# Minibinder mutations against an anti-sigma factor antagonist

The target is an anti-sigma factor antagonist from the PVC group.

Target sequence: MAEAVLTTQIENRDGVQVIHVSGPLDSMTHDRFKDLLDPLVNQSKMRIVLNCENLTYVNSKGLALLGRYQRISLQNLSFMGIAALNKRITKTIELLGMSKLVKLYPSVADAMQAATEQ

Starting binder: NSKENFSPENIRIGARIFIEAYFPKLPTEEEIEEFAKVNLKPLGFSKKTRKEIKKAMKKLRREAQ

Here is the predicted structure of the unmutated complex.
């Protein structure tokens, strides 16, 4: 049975930290993702865009982590946008009522525009 | 949109997510009541759905004790 791997790449684009996420966000990858994101989200006036076009799966713990980060970002006068989620994950978020908790964008470009308007 | 219809299973999963997203530790019943007023109502959840989410959160709290 193959073990799933979550990978990330970070680039700074016009003052926005664009984080390219690939693979699953689940119980096995949760701590790795959290270790990356905590230092960024805990800073004030950050602008973060998660590029999720290659995010394959998110379980409930992963959704809770994203929701927590959205709240922390608002408290810190920061921006966090979640971009390009596939339709399966987007539908799951809608069915759970979580679409009200997170800022979703259809594309990285849309999220980048929103990040610079903040 | 004032009308929502979430399944009982999705309410339960969502309640767990809300606990984990909003609280560093298991919330008291008083904190759950405040959460519904301060966070769920402004997010646009209906009164029926907020009652269901609160009930699920309180049940999860009791099960964890």
């Amino acid at each position: 049975m193959a073990e799933a791997v979550l990978t990330t790449q970070i680039e700074n684009r016009d003052g926005v930290q664009v984080i390219h996420v690939s693979g699953p966000l689940d119980s096995m990858t949760h701590d790795r993702f959290k270790d990356l994101l905590d230092p960024l989200v805990n800073q004030s006036k950050m602008r973060i865009v998660l590029n999720c076009e290659n995010l394959t799966y998110v379980n409930s713990k992963g959704l809770a982590l994203l929701g927590r980060y959205q709240r922390i970002s608002l408290q810190n006068l920061s921006f966090m946008g979640i971009a390009a989620l596939n339709k399966r994950i987007t539908k799951t978020i809608e069915l759970l009522g979580m679409s009200k908790l997170v800022k979703l964008y259809p594309s990285v470009a849309d999220a980048m525009q929103a990040a610079t308007e903040q | 949109n004032s009308k929502e219809n979430f399944s009982p299973e999705n309410i339960r999963i969502g309640a767990r997510i809300f606990i984990e997203a909003y609280f560093p530790k298991l919330p008291t019943e008083e904190e759950i009541e405040e959460f519904a007023k301060v966070n769920l109502k402004p997010l646009g959840f209906s009164k029926k759905t907020r009652k269901e989410i609160k009930k699920a959160m309180k049940k999860l709290r009791r099960e964890a004790q």

All structures and outcomes here are computed rather than measured, so real binding may differ.

## Trial 1: F6->Y

Binder F6 sits in a loop and rests against target L95, L96 and G97. With tyrosine there, predicted binding is improved, and this variant becomes the incumbent, the best design so far.

Y6 touches the same residues. Elsewhere, binder A21 gains contact with target R68, while binder E20 loses its backbone hydrogen bond to that arginine. The hydroxyl may suit a partly exposed site, but the contacts don't clearly explain the gain.

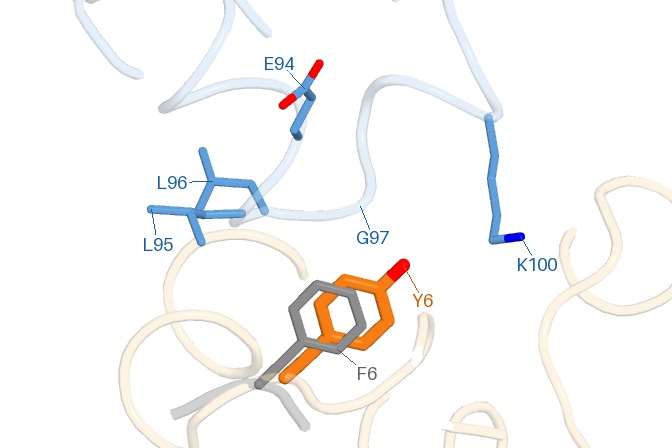
F6->Y near target L95, L96 and G97, with the old side chain in gray, the new one in orange and target residues in blue. Here and below, any dashes link polar atoms that lie close in one sampled model; the text goes by what most predictions agree on, which may be fewer bonds.

## Trial 2: I13->V

I13, in the binder's first helix, leans on target L96. Computed binding goes down sharply with valine, and no reliable bound arrangement emerges. Valine is only one carbon smaller, which suggests that this hydrophobic contact needs isoleucine's full reach.

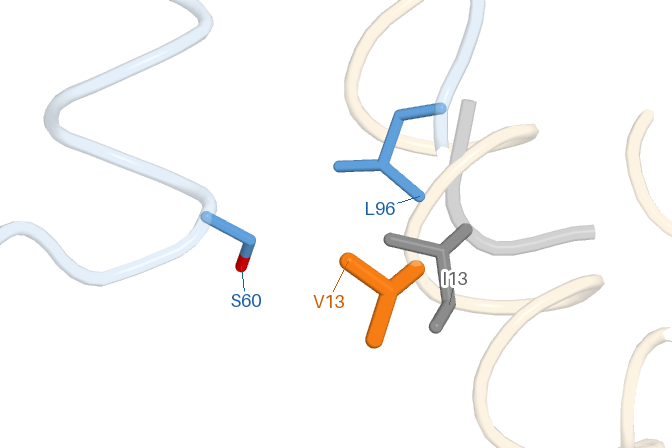
I13->V beside target S60 and L96.

## Trial 3: Y6->T and F45->E

Both mutations replace aromatic loop residues: binder Y6 covers target L95, L96 and G97, and binder F45 meets target G97 and K100. The predicted effect is strongly negative, leaving the binder's placement uncertain. Glycine exposes backbone that a flat ring can cover, so losing both rings around G97 is plausibly costly, though their effects can't be separated.

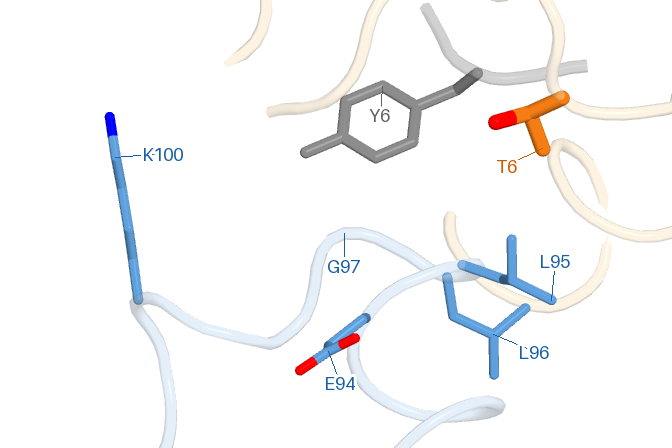
Y6->T with target L95, L96 and G97.

## Trial 4: Y22->F and P42->K

Binder Y22, in helix 1, lies against target R71 and L101, while binder P42, in helix 2, has no consistent target contact. The pair is expected to enhance affinity, and both mutations join the incumbent.

F22 keeps the same partners, and K42 makes no lasting contact either. A less polar ring may fit better beside L101, and replacing proline may steady helix 2. Either or both could be responsible.

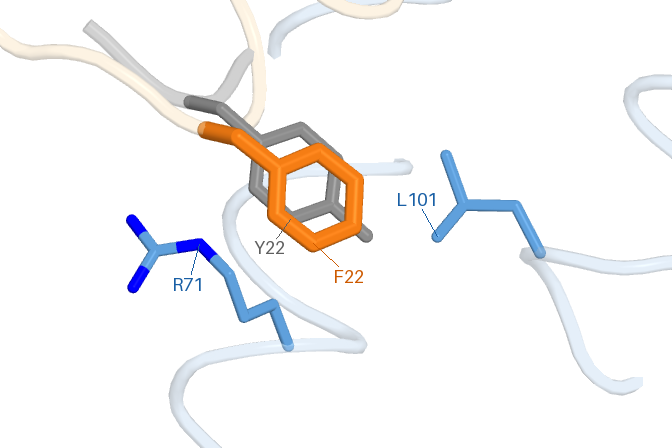
Y22->F next to target R71 and L101.

## Trial 5: A21->W and F45->W

Binder A21, in helix 1, nestles against target G67 and R68 and makes a backbone hydrogen bond to R71. Binder F45 touches target G97 and K100. The modelled interaction gets much weaker, and no dependable complex is predicted. Tryptophan probably overfills the tight space at position 21, although the larger ring at 45 may also hurt.

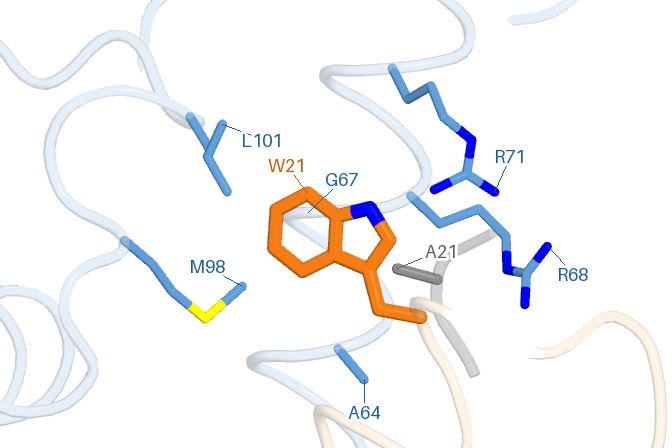
A21->W among target A64, G67, R68 and R71.

## Trial 6: E4->D and N10->E

The binder's loop residue E4 forms a salt bridge with target K100, and its helix 1 residue N10 contacts target L95 and L96. Predicted binding is greatly reduced, with no trustworthy geometry to inspect. The shorter aspartate may struggle to reach K100, or glutamate may put an unwelcome charge against the leucines.

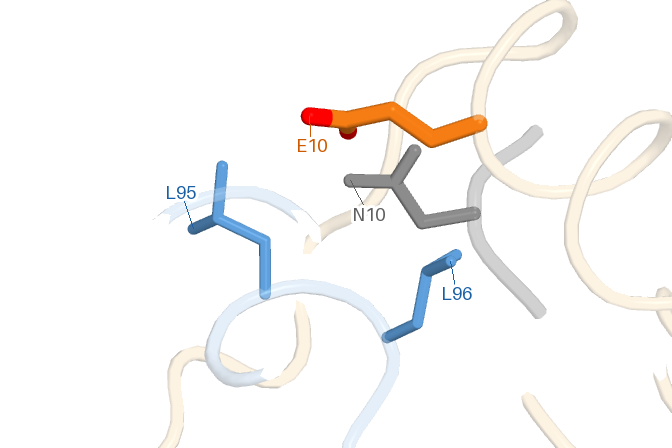
N10->E beside target L95 and L96.

## Trial 7: A21->D

Here binder A21, which sits against target G67 and R68, changes alone. Aspartate is expected to reduce affinity severely, and the binder can't be placed with confidence. Nearby arginines might seem to invite an acid, but the helices probably approach too closely to fit a larger, charged group. That also agrees with trial 5.

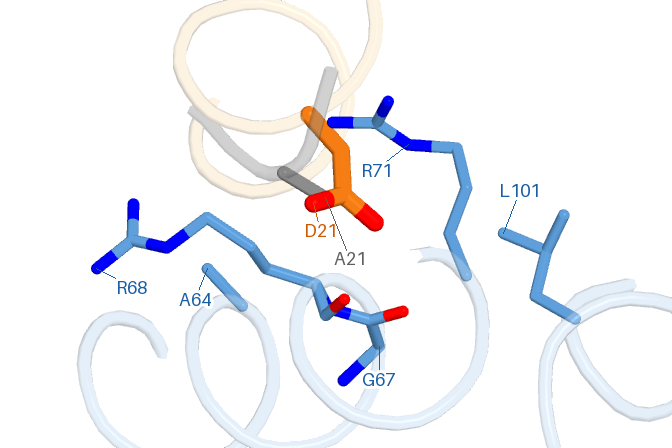
A21->D with target A64, G67, R68 and R71.

## Trial 8: E4->W and N10->D

This pair replaces binder E4, the salt bridge partner of target K100, and binder N10, which touches target L95 and L96. Computed binding drops steeply, and the docking becomes uncertain. Tryptophan cannot form the salt bridge, and aspartate adds charge beside the leucines while keeping roughly asparagine's shape. As in trial 6, neither position is isolated.

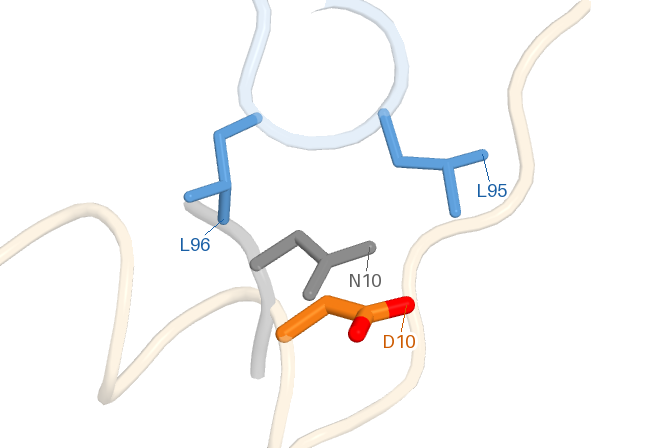
N10->D near target L95 and L96.

## Trial 9: G14->S

Binder G14, in helix 1, only grazes target L96. The modelled interaction gets stronger with serine, which is carried forward.

S14 hydrogen bonds to the backbone of L96. Binder F18 also picks up contact with target M98, and the backbone hydrogen bond from binder E20 to target R68 returns. Serine seems small enough to fit the gap while satisfying a polar backbone group, and it may also stiffen the helix.

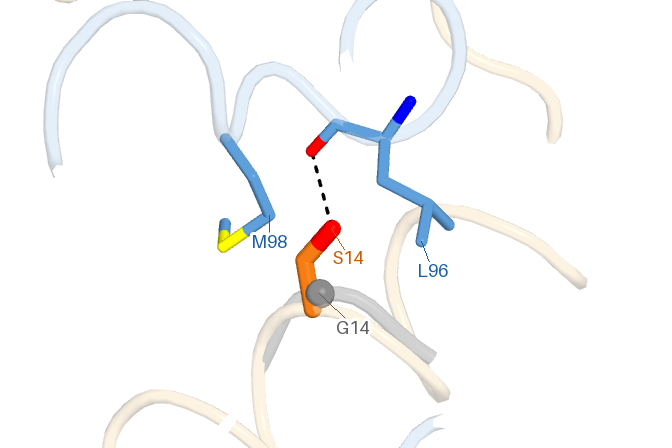
G14->S alongside target L96 and M98.

## Trial 10: Y6->F and F22->N

In the incumbent, Y6 rests on target L95, L96 and G97, and F22 on target R71 and L101. Together, the mutations have a large negative predicted effect.

Binder F6 keeps target L95 and G97 but loses L96, while binder N22 leaves target L101 and merely brushes R71. Binder A21 also loses target R68. Reduced hydrophobic coverage is a likely cause, but this trial alone can't divide the blame.

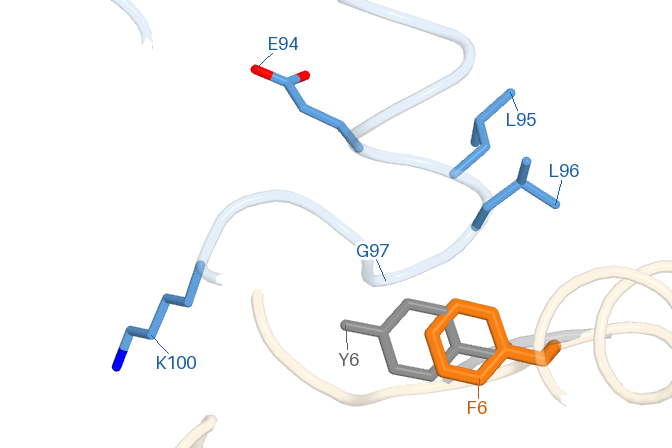
Y6->F near target L95, L96 and G97.

## Trial 11: Y6->F

Now binder Y6, over target L95, L96 and G97, is the only residue changed. Predicted binding is reduced, though less than in trial 10. F6 retains all those partners, so the contacts offer no explanation, but the preference for tyrosine matches trial 1. The comparison also implicates F22->N in the previous, larger loss.

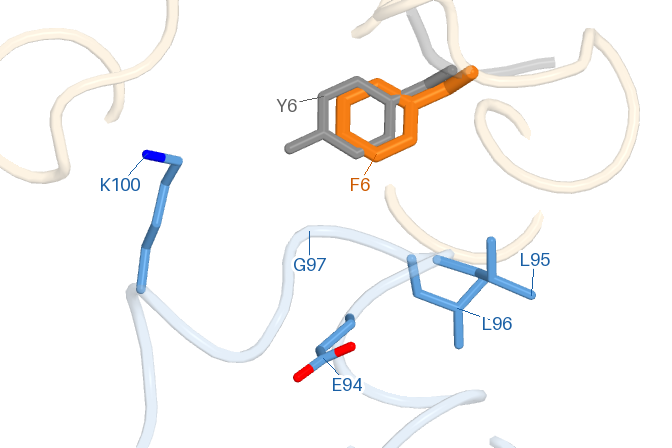
Y6->F with target E94 through G97 and K100.

## Trial 12: E20->Q and F45->M

Binder E20, in helix 1, touches target A64 and makes a backbone hydrogen bond to R68. Binder F45 lies on target G97 and K100. Computed binding goes down substantially.

Q20 keeps only A64, and M45 only G97. The salt bridge from binder E4 to target K100 also disappears, as do the contacts of binder Y6 with target L95 and binder A21 with target R68. Losing a negative charge near R68, a ring beside K100, or both may loosen the wider interface.

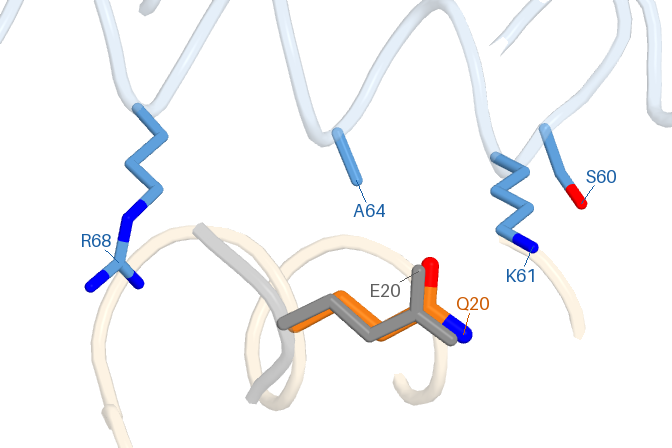
E20->Q among target S60, K61, A64 and R68.

## Trial 13: F22->N

The ring of binder F22 spans target R71 and L101. Asparagine alone makes the modelled interaction far weaker.

N22 still reaches R71 but not L101. Binder F18 loses target M98, and binder E20 loses its hydrogen bond to target R68. A short polar side chain apparently can't supply the hydrophobic surface that both tyrosine and phenylalanine offer L101.

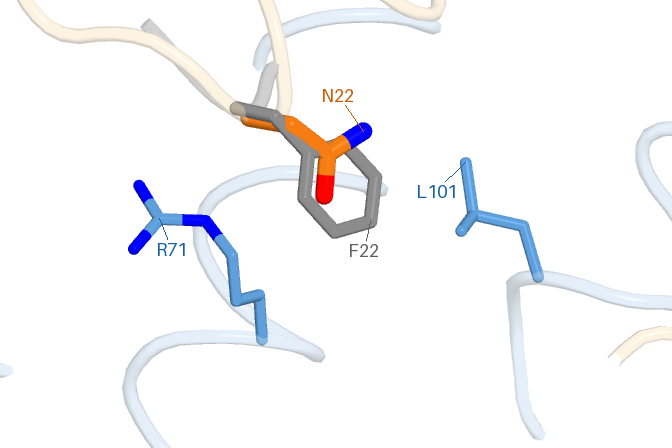
F22->N beside target R71 and L101.

## Trial 14: F22->I and L43->S

Binder F22 contacts target R71 and L101, and binder L43, in helix 2, contacts target K100 and L101. The combination is expected to reduce affinity markedly.

I22 touches L101 and makes a backbone hydrogen bond to R71, but S43 has no stable partner. The binder shifts, its E4 loses the salt bridge, and its Y6 comes off target L96 and G97. The original side chains may jointly brace the binder around L101, so isoleucine can't be judged separately.

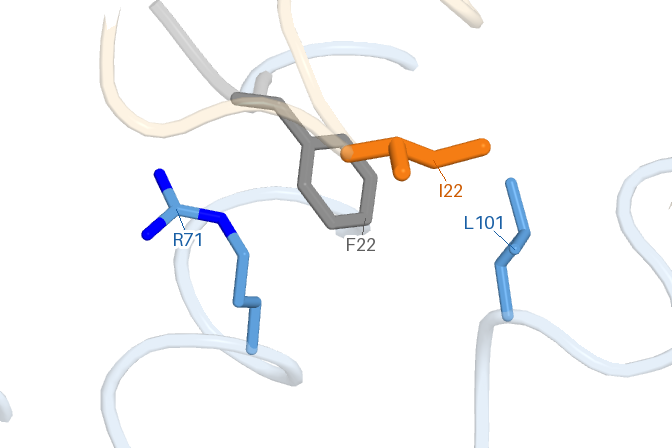
F22->I near target R71 and L101.

## Trial 15: L43->Q

This mutation changes only binder L43, which presses against target K100 and L101. Predicted binding is heavily reduced, and Q43 just skims those residues. Glutamine is long enough, but its polar amide is probably a poor match for L101 and the hydrocarbon stem of K100.

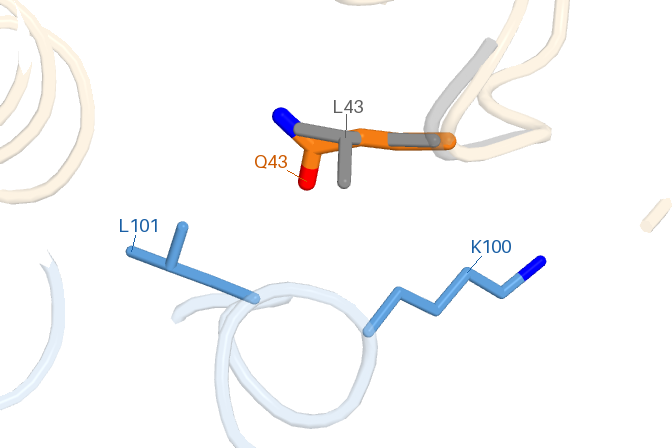
L43->Q next to target K100 and L101.

## Trial 16: S14->W

Binder S14 hydrogen bonds to the backbone of target L96. With tryptophan, the predicted effect is sharply negative, and no convincing binding mode remains. The serine hydroxyl is gone, and a site that accepts glycine or serine probably has no room for an indole ring.

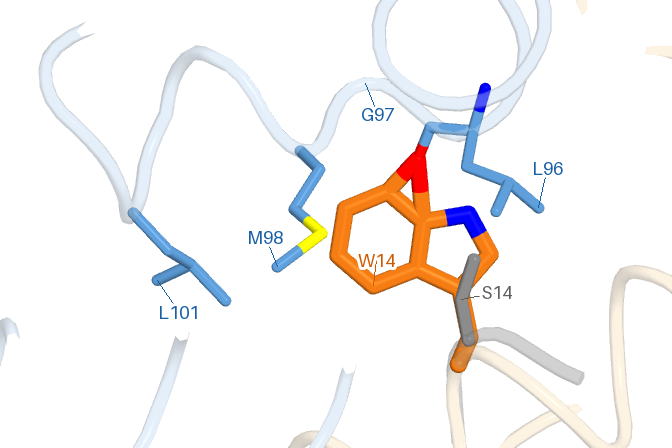
S14->W with target L96, G97, M98 and L101.

## The resulting design: F6->Y, G14->S, Y22->F and P42->K

The incumbent from trial 9 is the best overall. Its predicted binding is greatly improved over the start, and its interface is modelled with confidence.

Final binder: NSKENYSPENIRISARIFIEAFFPKLPTEEEIEEFAKVNLKKLGFSKKTRKEIKKAMKKLRREAQ

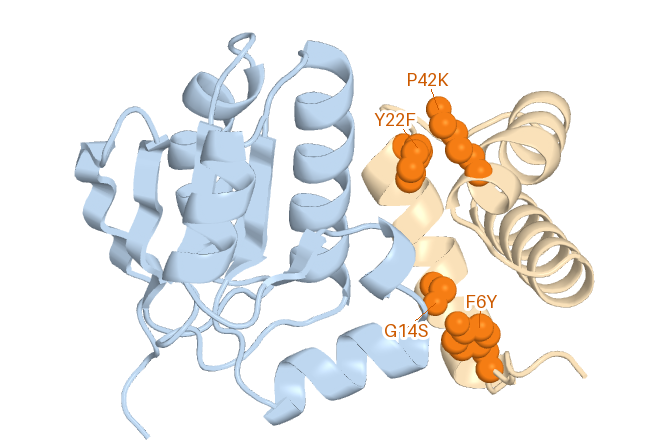
The whole final complex, with the target in pale blue, the binder in pale orange and side chains that differ from the start as orange spheres.

## What this target wants from a binder

The predictions favor hydrophobic coverage of target L95, L96, M98 and L101. On the binder, that means tyrosine over phenylalanine at 6, isoleucine over valine at 13, an aromatic ring at 22 and leucine at 43. Binder I17 and F18 also contact this surface but are never varied.

Where helix 1 comes closest, small residues are favored: serine at 14 to bond with the target's L96 backbone, and alanine at 21 against target G67.

The best design also keeps binder E4 and F45 beside target K100, a neutral N10 beside target L96, and E20 near target R68. Support for these four comes only from paired mutations, as it does for lysine at binder position 42.

The predictions argue against bulk at binder position 14, charge and probably bulk at 21, polar amides at 22 and 43, and, more tentatively, acids at 10.